Interviewer: What surface does the binder cover on this target, a DUF5678 domain-containing protein from Adhaeribacter?

Designer: A largely greasy one. Two helices present aromatic and aliphatic side chains, a neighboring strand offers its backbone as well as its side chains, and charged residues sit around them. The binder is a nanobody that meets this surface with its three CDR loops and part of its framework. Structures and outcomes alike are computed here; none has been measured.

Interviewer: These are the sequences, each numbered sequentially from its first residue rather than by an antibody scheme.
Target: MYDIEKDFVFFLENENNLKREYKDQYILIREQKVIEGFDSFFAAYKKGLELFAQDKLCIQHCDPRKKLSWINR
Starting nanobody: QVKLQESGGGLVQPGGSLRLSCASSVPIFPFSVMGWYRQAPGKQRELVAGINRGGNTDYADSVKGRFTISRDDAKNTVFLQMNSLTTEDTAVYYCNALERGRGFFLPYWGQGTQVTVSS

Designer: On the target, Phe41, Phe42, Tyr45 and Leu49 lie on one helix, Ile4 on another, and Leu57 to Gln60 on the strand. Binder CDR3 reaches most of these.

Interviewer: The first candidate is Val33Pro + Asp58Glu + Phe104Tyr + Phe105Asp. How does it change binding?

Designer: In the starting design, Val33 in CDR1 packs against target Phe41, Phe42 and Tyr45, and Asp58 in CDR2 touches Phe42. In CDR3, Phe104 covers Ile4 and Lys56, while Phe105 nestles against Phe41 and Ile59 and pairs backbone to backbone with Leu57. The prediction is that the edits erode binding badly, so the start remains the incumbent. No trustworthy interface is modelled. A likely contributor is Asp105, which puts a charge where a greasy ring was, though four edits share the result.

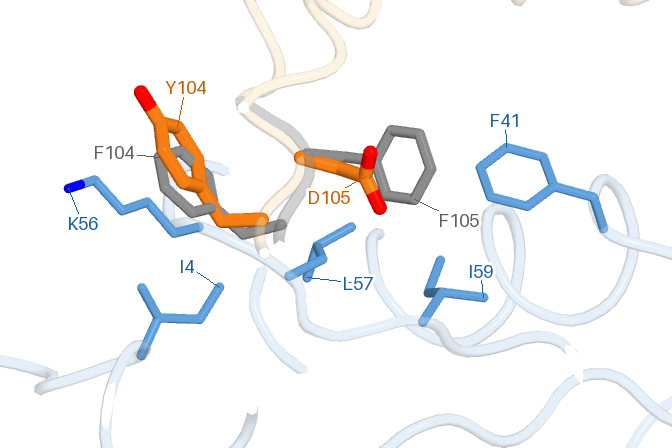
Phe104Tyr and Phe105Asp near target Ile4, Phe41, Lys56, Leu57 and Ile59, with the old side chains gray, the new ones orange and the target blue. Throughout, dashed lines are the polar contacts of just the one model drawn; the discussion ignores those that don't recur across predictions.

Interviewer: Next, Ile51Val + Asn56Ser + Leu98Ile + Phe105Ile, on the same starting design. What is the expected outcome?

Designer: Ile51 and Asn56, both in CDR2, only graze Phe42. Leu98 in CDR3 packs on Phe41, Tyr45 and Leu57, and Phe105 does the work just described. Binding is probably much diminished, and the incumbent stands. The model finds no reliable pose. Ile105 stays greasy but loses the aromatic ring, which may matter beside Phe41; the other edits could contribute.

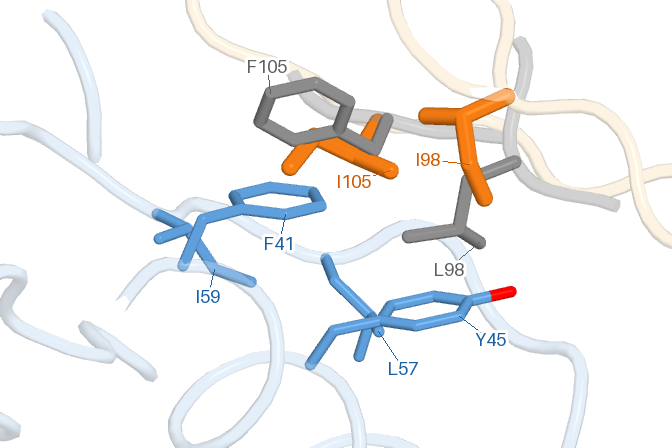
Leu98Ile and Phe105Ile beside target Phe41, Tyr45, Leu57 and Ile59.

Interviewer: Now Gly50Tyr + Pro107Leu. Positive, negative or null for affinity?

Designer: Gly50, in CDR2, makes slight contact with Phe42. Pro107, late in CDR3, rests on Leu49 and Asp55. Negative, most likely, and strongly so; neither edit is kept. The complex can't be placed with confidence. Tyrosine is far bulkier than glycine and may crowd the helix, but the pair doesn't show which edit is at fault.

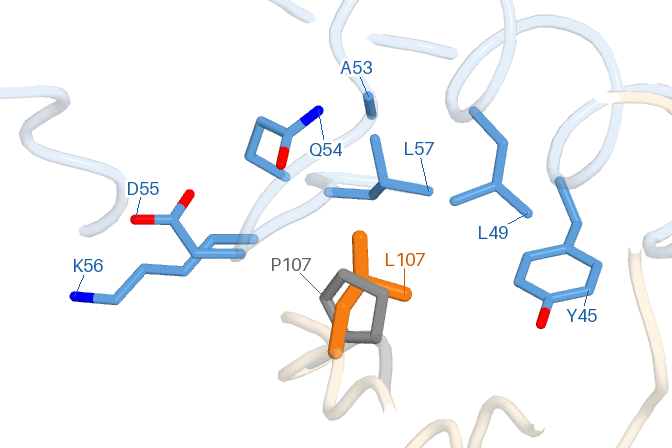
Pro107Leu near target Leu49, Asp55 and Lys56.

Interviewer: Ser32His + Leu106Thr comes next. Is it an improvement over the incumbent?

Designer: Ser32, in CDR1, has no steady contact with the target, and Leu106 in CDR3 packs on Lys56. Yes, a plain improvement by prediction, and both edits carry forward. His32 now packs on Phe41, while Thr106 keeps its place against Lys56. The likely gain is an aromatic ring laid against another aromatic residue, although the two edits aren't separated.

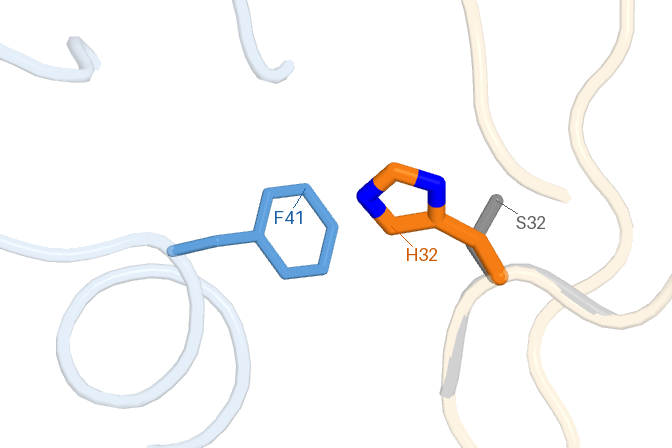
Ser32His beside target Phe41.

Interviewer: On that new incumbent, Gly103Met + Phe105Val. How does binding change?

Designer: Gly103 in CDR3 uses its backbone to hydrogen-bond with Gln60. Phe105 still packs on Phe41 and Ile59 and pairs with Leu57. The edits are expected to erode binding severely, and the incumbent stays. No dependable contacts remain to compare. Valine is smaller than phenylalanine and has no ring, and methionine adds bulk where there was none; either could be responsible.

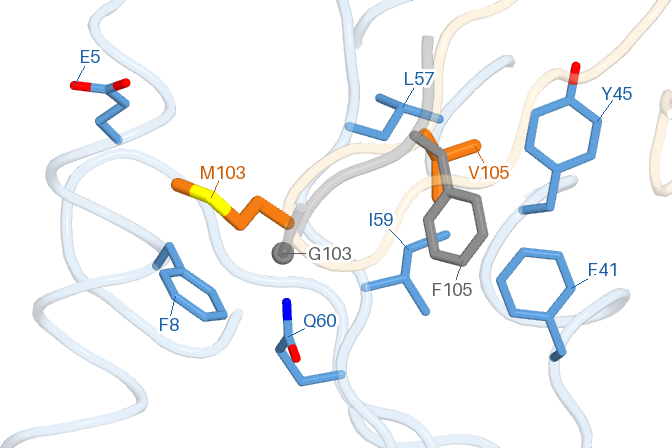
Gly103Met and Phe105Val near target Phe41, Leu57, Ile59 and Gln60.

Interviewer: What is the expected outcome of His32Val + Phe105Tyr?

Designer: His32 packs on Phe41, and Phe105 has its usual contacts with Phe41, Ile59 and Leu57. Probably diminished binding, by a clear margin but without collapse, so His32 and Phe105 stay. Val32 still touches Phe41, and Tyr105 keeps every listed contact of the phenylalanine. The contacts therefore don't explain the loss, and the pair leaves open which edit costs more.

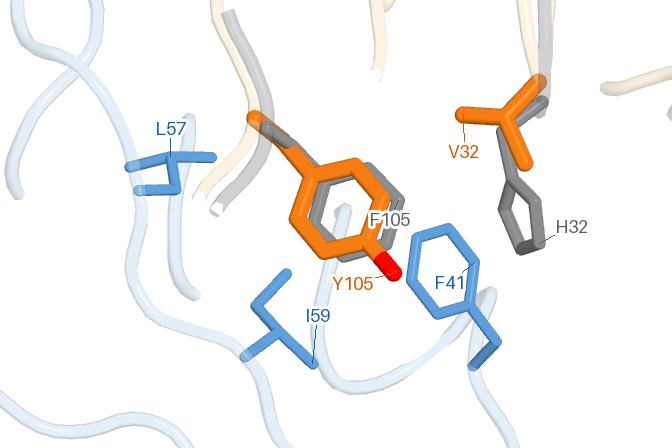
His32Val and Phe105Tyr beside target Phe41, Leu57 and Ile59.

Interviewer: Gly50Phe + Asn96Thr + Leu98Phe + Phe105Ile. How would you rate it?

Designer: Gly50 grazes Phe42. Asn96 in CDR3 packs on Tyr45 and hydrogen-bonds to it. Leu98, in this incumbent, touches Phe41 and Tyr45, and Phe105 is unchanged. Negative, most likely, and heavily so; all four edits are dropped. The model commits to no pose. Position 105 again loses its ring, a plausible problem, but with four edits together the blame can't be assigned.

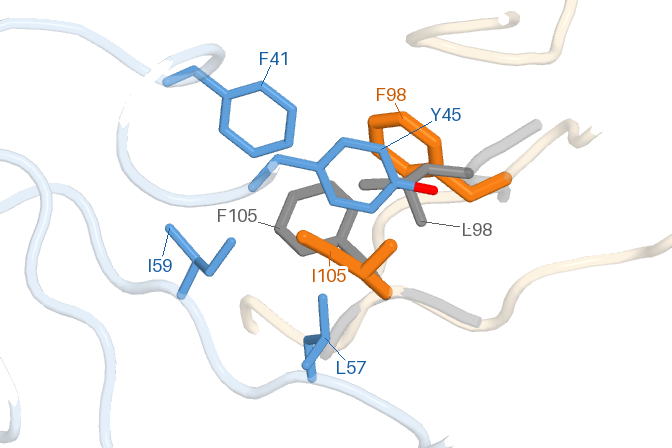
Leu98Phe and Phe105Ile near target Phe41, Tyr45, Leu57 and Ile59.

Interviewer: Does Val33Tyr + Gly35Tyr + Asp58Glu + Phe105Leu improve on the incumbent?

Designer: Val33 packs on Phe41, Phe42 and Tyr45; Gly35, also in CDR1, skims Tyr45; Asp58 touches Phe42; and Phe105 holds its strand-side spot. No, it's a large step backward by prediction, and the incumbent is untouched. The interface can't be modelled with confidence. Two tyrosines add much bulk to CDR1, which may not fit against the helix, while Leu105 gives up the ring.

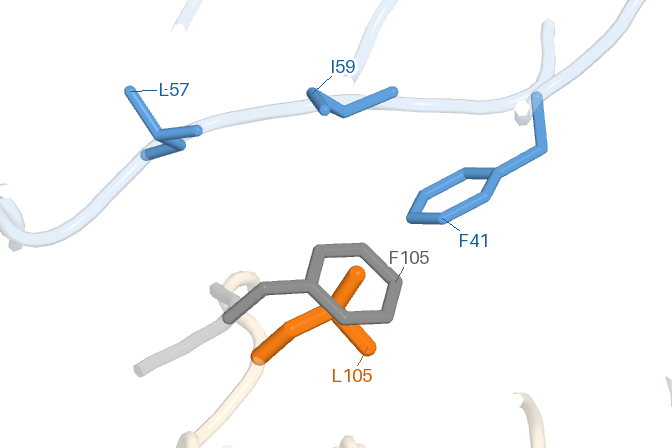
Phe105Leu beside target Phe41, Leu57 and Ile59.

Interviewer: Gly103Gln + Pro107Arg. In brief, what happens to binding?

Designer: Gly103 gives the backbone hydrogen bond to Gln60, and Pro107 packs on Leu49 and Asp55. Binding is predicted to erode greatly, and both original residues stay. No believable placement emerges. Arginine could in principle attract Asp55, so charge gives no easy explanation; added bulk at Gly103 is one possibility.

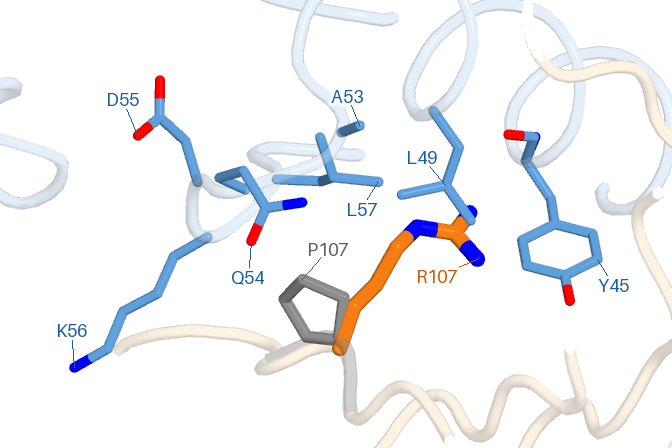
Pro107Arg, laid onto the earlier design's pose, near target Leu49, Asp55 and Lys56.

Interviewer: And the expected outcome of Leu98Val + Arg102Asp?

Designer: Leu98 packs on Phe41 and Tyr45, and Arg102, also in CDR3, only brushes Arg73. Probably far weaker binding, so the incumbent holds. The prediction offers no firm pose. Valine is a modest change, and Asp102 should suit positively charged Arg73, so simple chemistry doesn't account for this result.

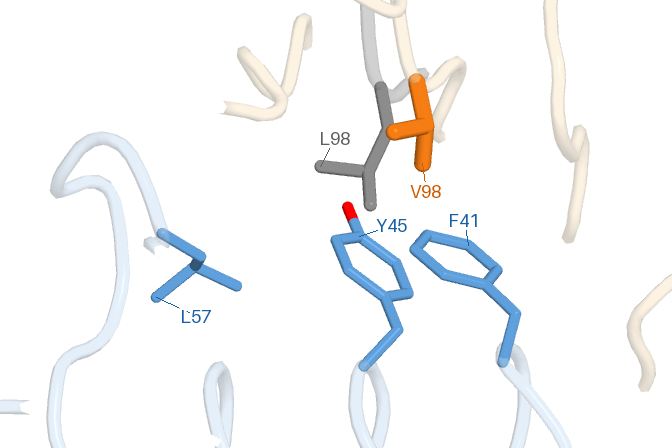
Leu98Val near target Phe41, Tyr45 and Leu57.

Interviewer: Rate Leu98Trp + Phe105Ile.

Designer: Leu98 has the same two partners, Phe41 and Tyr45, and Phe105 packs on Phe41 and Ile59 while pairing with Leu57. Negative, most likely, by a wide margin, and neither edit is adopted. Again the model yields no reliable interface. Tryptophan may be too large for the space beside the helix, and Ile105 lacks the ring, but the two effects are tangled.

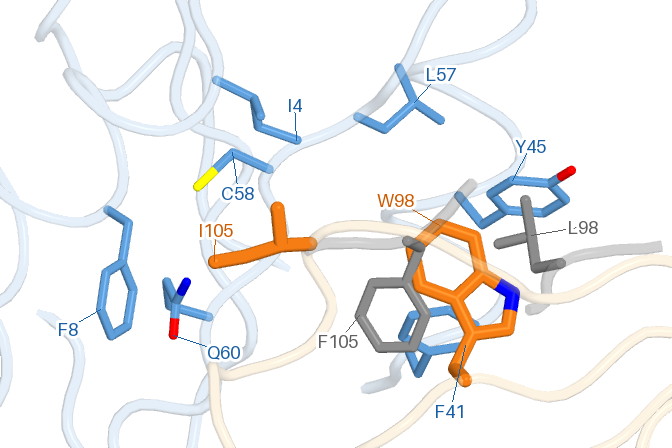
Leu98Trp and Phe105Ile near target Phe41, Tyr45 and Leu57.

Interviewer: Is Val33Ala + Arg102Tyr better than the incumbent?

Designer: Val33 fills the space against Phe41, Phe42 and Tyr45; Arg102 lightly meets Arg73. No, it's predicted to be far worse, and Val33 and Arg102 remain. The pose is too uncertain to read. Alanine offers less greasy surface to three aromatic residues, a reasonable suspect, though Tyr102 isn't cleared.

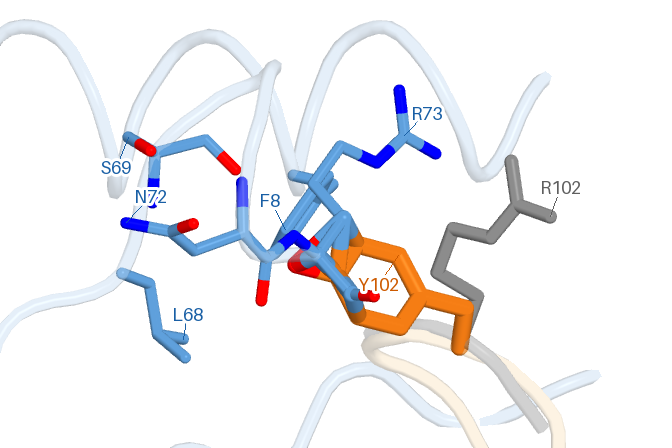
Arg102Tyr near target Phe8, Leu68 and Arg73.

Interviewer: How does Gly103Leu + Pro107Tyr change binding?

Designer: The old pair supplies the backbone bond to Gln60 and the packing on Leu49 and Asp55. The edits are expected to erode binding drastically, so both are discarded. No clear complex forms in the model. Leucine puts a side chain where glycine has none, which may disturb the approach to the strand; Tyr107 could also be at fault.

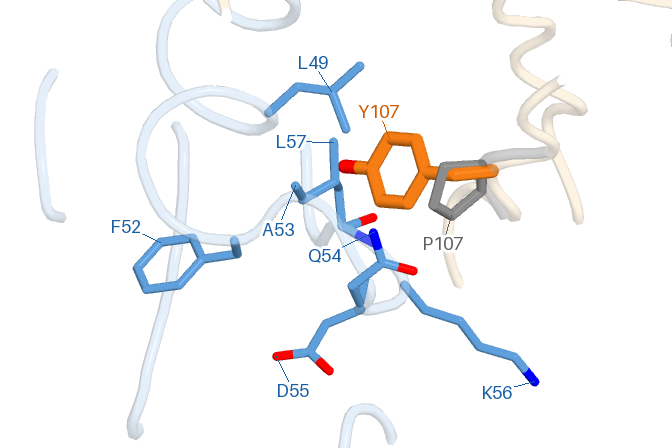
Pro107Tyr, laid onto the earlier design's pose, near target Leu49, Asp55 and Lys56.

Interviewer: What is the likely outcome of Val33Gly + Thr106Asn?

Designer: Val33 packs on Phe41, Phe42 and Tyr45, and Thr106 on Lys56. Probably much diminished binding, with the incumbent unchanged. Its contacts can't be assigned confidently. Glycine removes the whole greasy side chain facing those aromatics, the likelier cause, though Asn106 came with it.

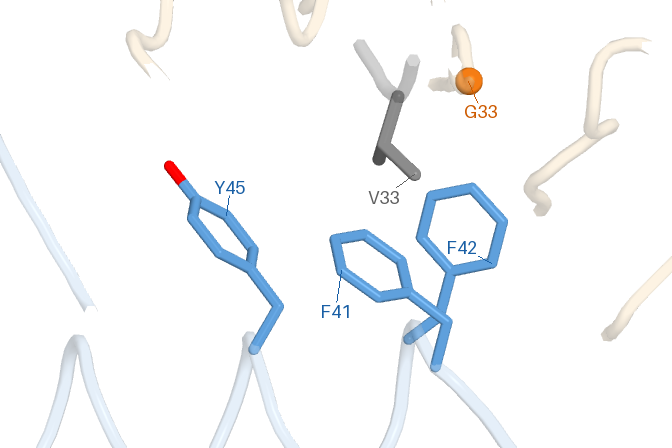
Val33Gly facing target Phe41, Phe42 and Tyr45.

Interviewer: Asn56Ser + Arg102Gly: positive, negative or null?

Designer: Asn56 grazes Phe42, and Arg102 grazes Arg73. Positive, most likely, by a plain margin, and both edits carry forward. Ser56 still grazes Phe42, Gly102 lies lightly against Glu5 and Arg73, and the backbone of Gly35 gains a hydrogen bond to Tyr45. Removing a positive charge near Arg73 may help, but Asp102 removed it too, in a candidate that failed alongside Leu98Val, so charge can't be the whole story.

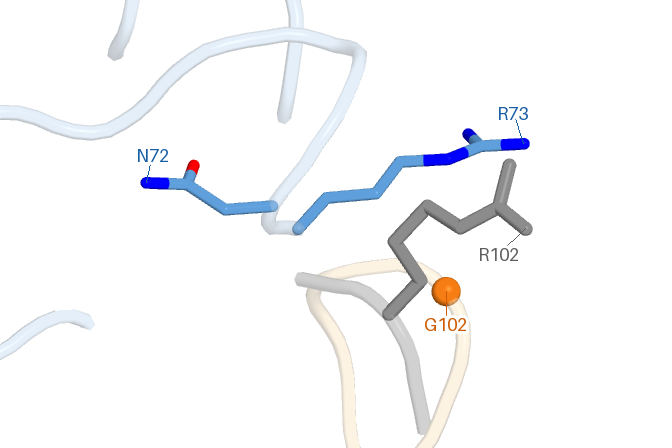
Arg102Gly near target Asn72 and Arg73.

Interviewer: On that incumbent, is Gly50Asn + Ser56Arg an improvement?

Designer: Both old residues, in CDR2, touch Phe42 only slightly. No, it's a clear step backward by prediction, and Gly50 and Ser56 stay. Asn50 and Arg56 both pack more fully on Phe42, yet Gly35 loses its bond to Tyr45, Tyr37 its packing there, and Leu47 its contact with Lys46. The extra bulk in CDR2 may be shifting the framework, at a cost greater than the gain.

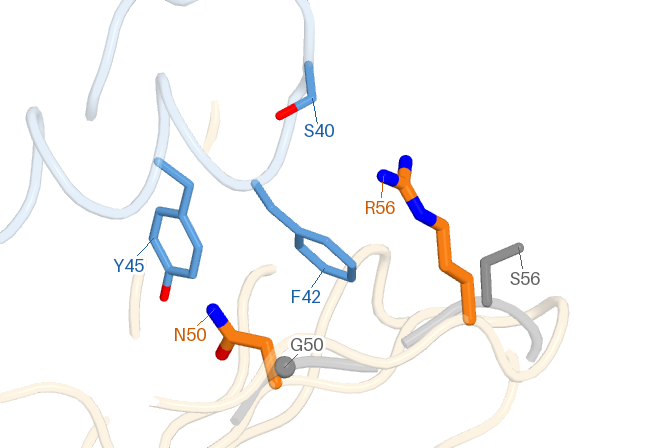
Gly50Asn and Ser56Arg near target Phe42 and Tyr45.

Interviewer: Then Val33Met + Leu98Ala + Glu99Arg + Phe105Tyr. How does it affect binding?

Designer: Val33 packs on Phe41, Phe42 and Tyr45; Leu98 on Phe41 and Tyr45; Glu99 in CDR3 has no steady contact; Phe105 has its familiar partners. The edits are predicted to boost binding plainly, and all four are kept. Met33 and Tyr105 hold all the old contacts, Ala98 keeps only Tyr45, and Arg99 still touches nothing steadily. Gly35's bond, Tyr37's packing on Tyr45 and Thr106's contact with Lys56 disappear, so the contacts don't explain the gain.

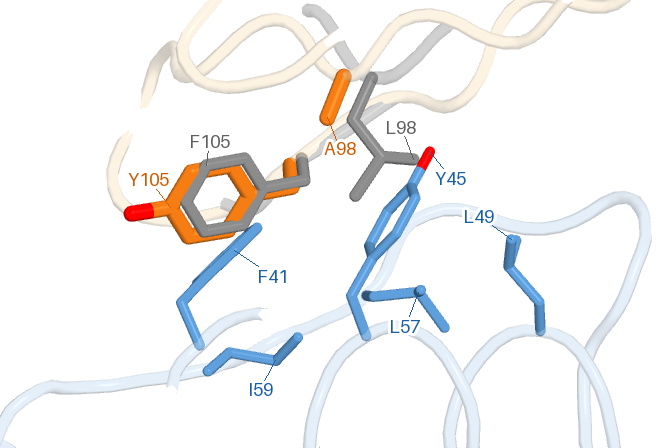
Leu98Ala and Phe105Tyr near target Phe41, Tyr45, Leu57 and Ile59.

Interviewer: Which design ends up best?

Designer: That last one, predicted to be far better than the start. It carries Ser32His, Val33Met, Asn56Ser, Leu98Ala, Glu99Arg, Arg102Gly, Phe105Tyr and Leu106Thr.
Final design: QVKLQESGGGLVQPGGSLRLSCASSVPIFPFHMMGWYRQAPGKQRELVAGINRGGSTDYADSVKGRFTISRDDAKNTVFLQMNSLTTEDTAVYYCNAARRGGGFYTPYWGQGTQVTVSS

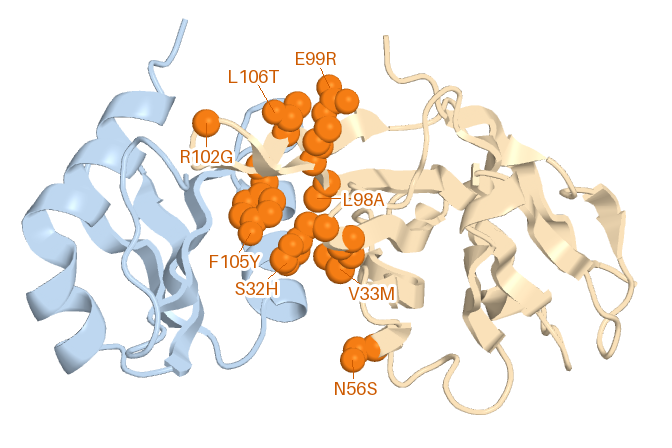
The whole final complex, target pale blue and nanobody pale orange, with side chains that differ from the start as orange spheres.

Interviewer: So what does this target want from a binder?

Designer: The predictions favor a greasy, aromatic-friendly CDR1 against Phe41, Phe42 and Tyr45. Position 33 does well with valine or methionine; proline, glycine, alanine and tyrosine all appear in failed candidates, always with company. Histidine at 32 suits Phe41. Position 105 wants an aromatic ring against Phe41 and Ile59, beside its backbone pairing with Leu57: phenylalanine and tyrosine both hold there, while aspartate and the ringless aliphatics appear only in failures.

Interviewer: And what should be left alone or avoided?

Designer: Keep Gly103, whose backbone bonds to Gln60, and Pro107, which rests on Leu49 and Asp55. Every replacement fails, but never on its own, so that advice is cautious. Gly50 also looks best left small. Asn96, bonded to Tyr45, and Trp109, which packs on Leu49 and bonds to the backbone of Ala53, are worth preserving for their contacts. At 98, alanine sits in the best design while isoleucine, valine, phenylalanine and tryptophan sit in failures, so more bulk there isn't a safe bet. At 102, glycine is the favored choice. Above all, adding contacts isn't enough: the CDR2 edits gain packing on Phe42 and still lose ground.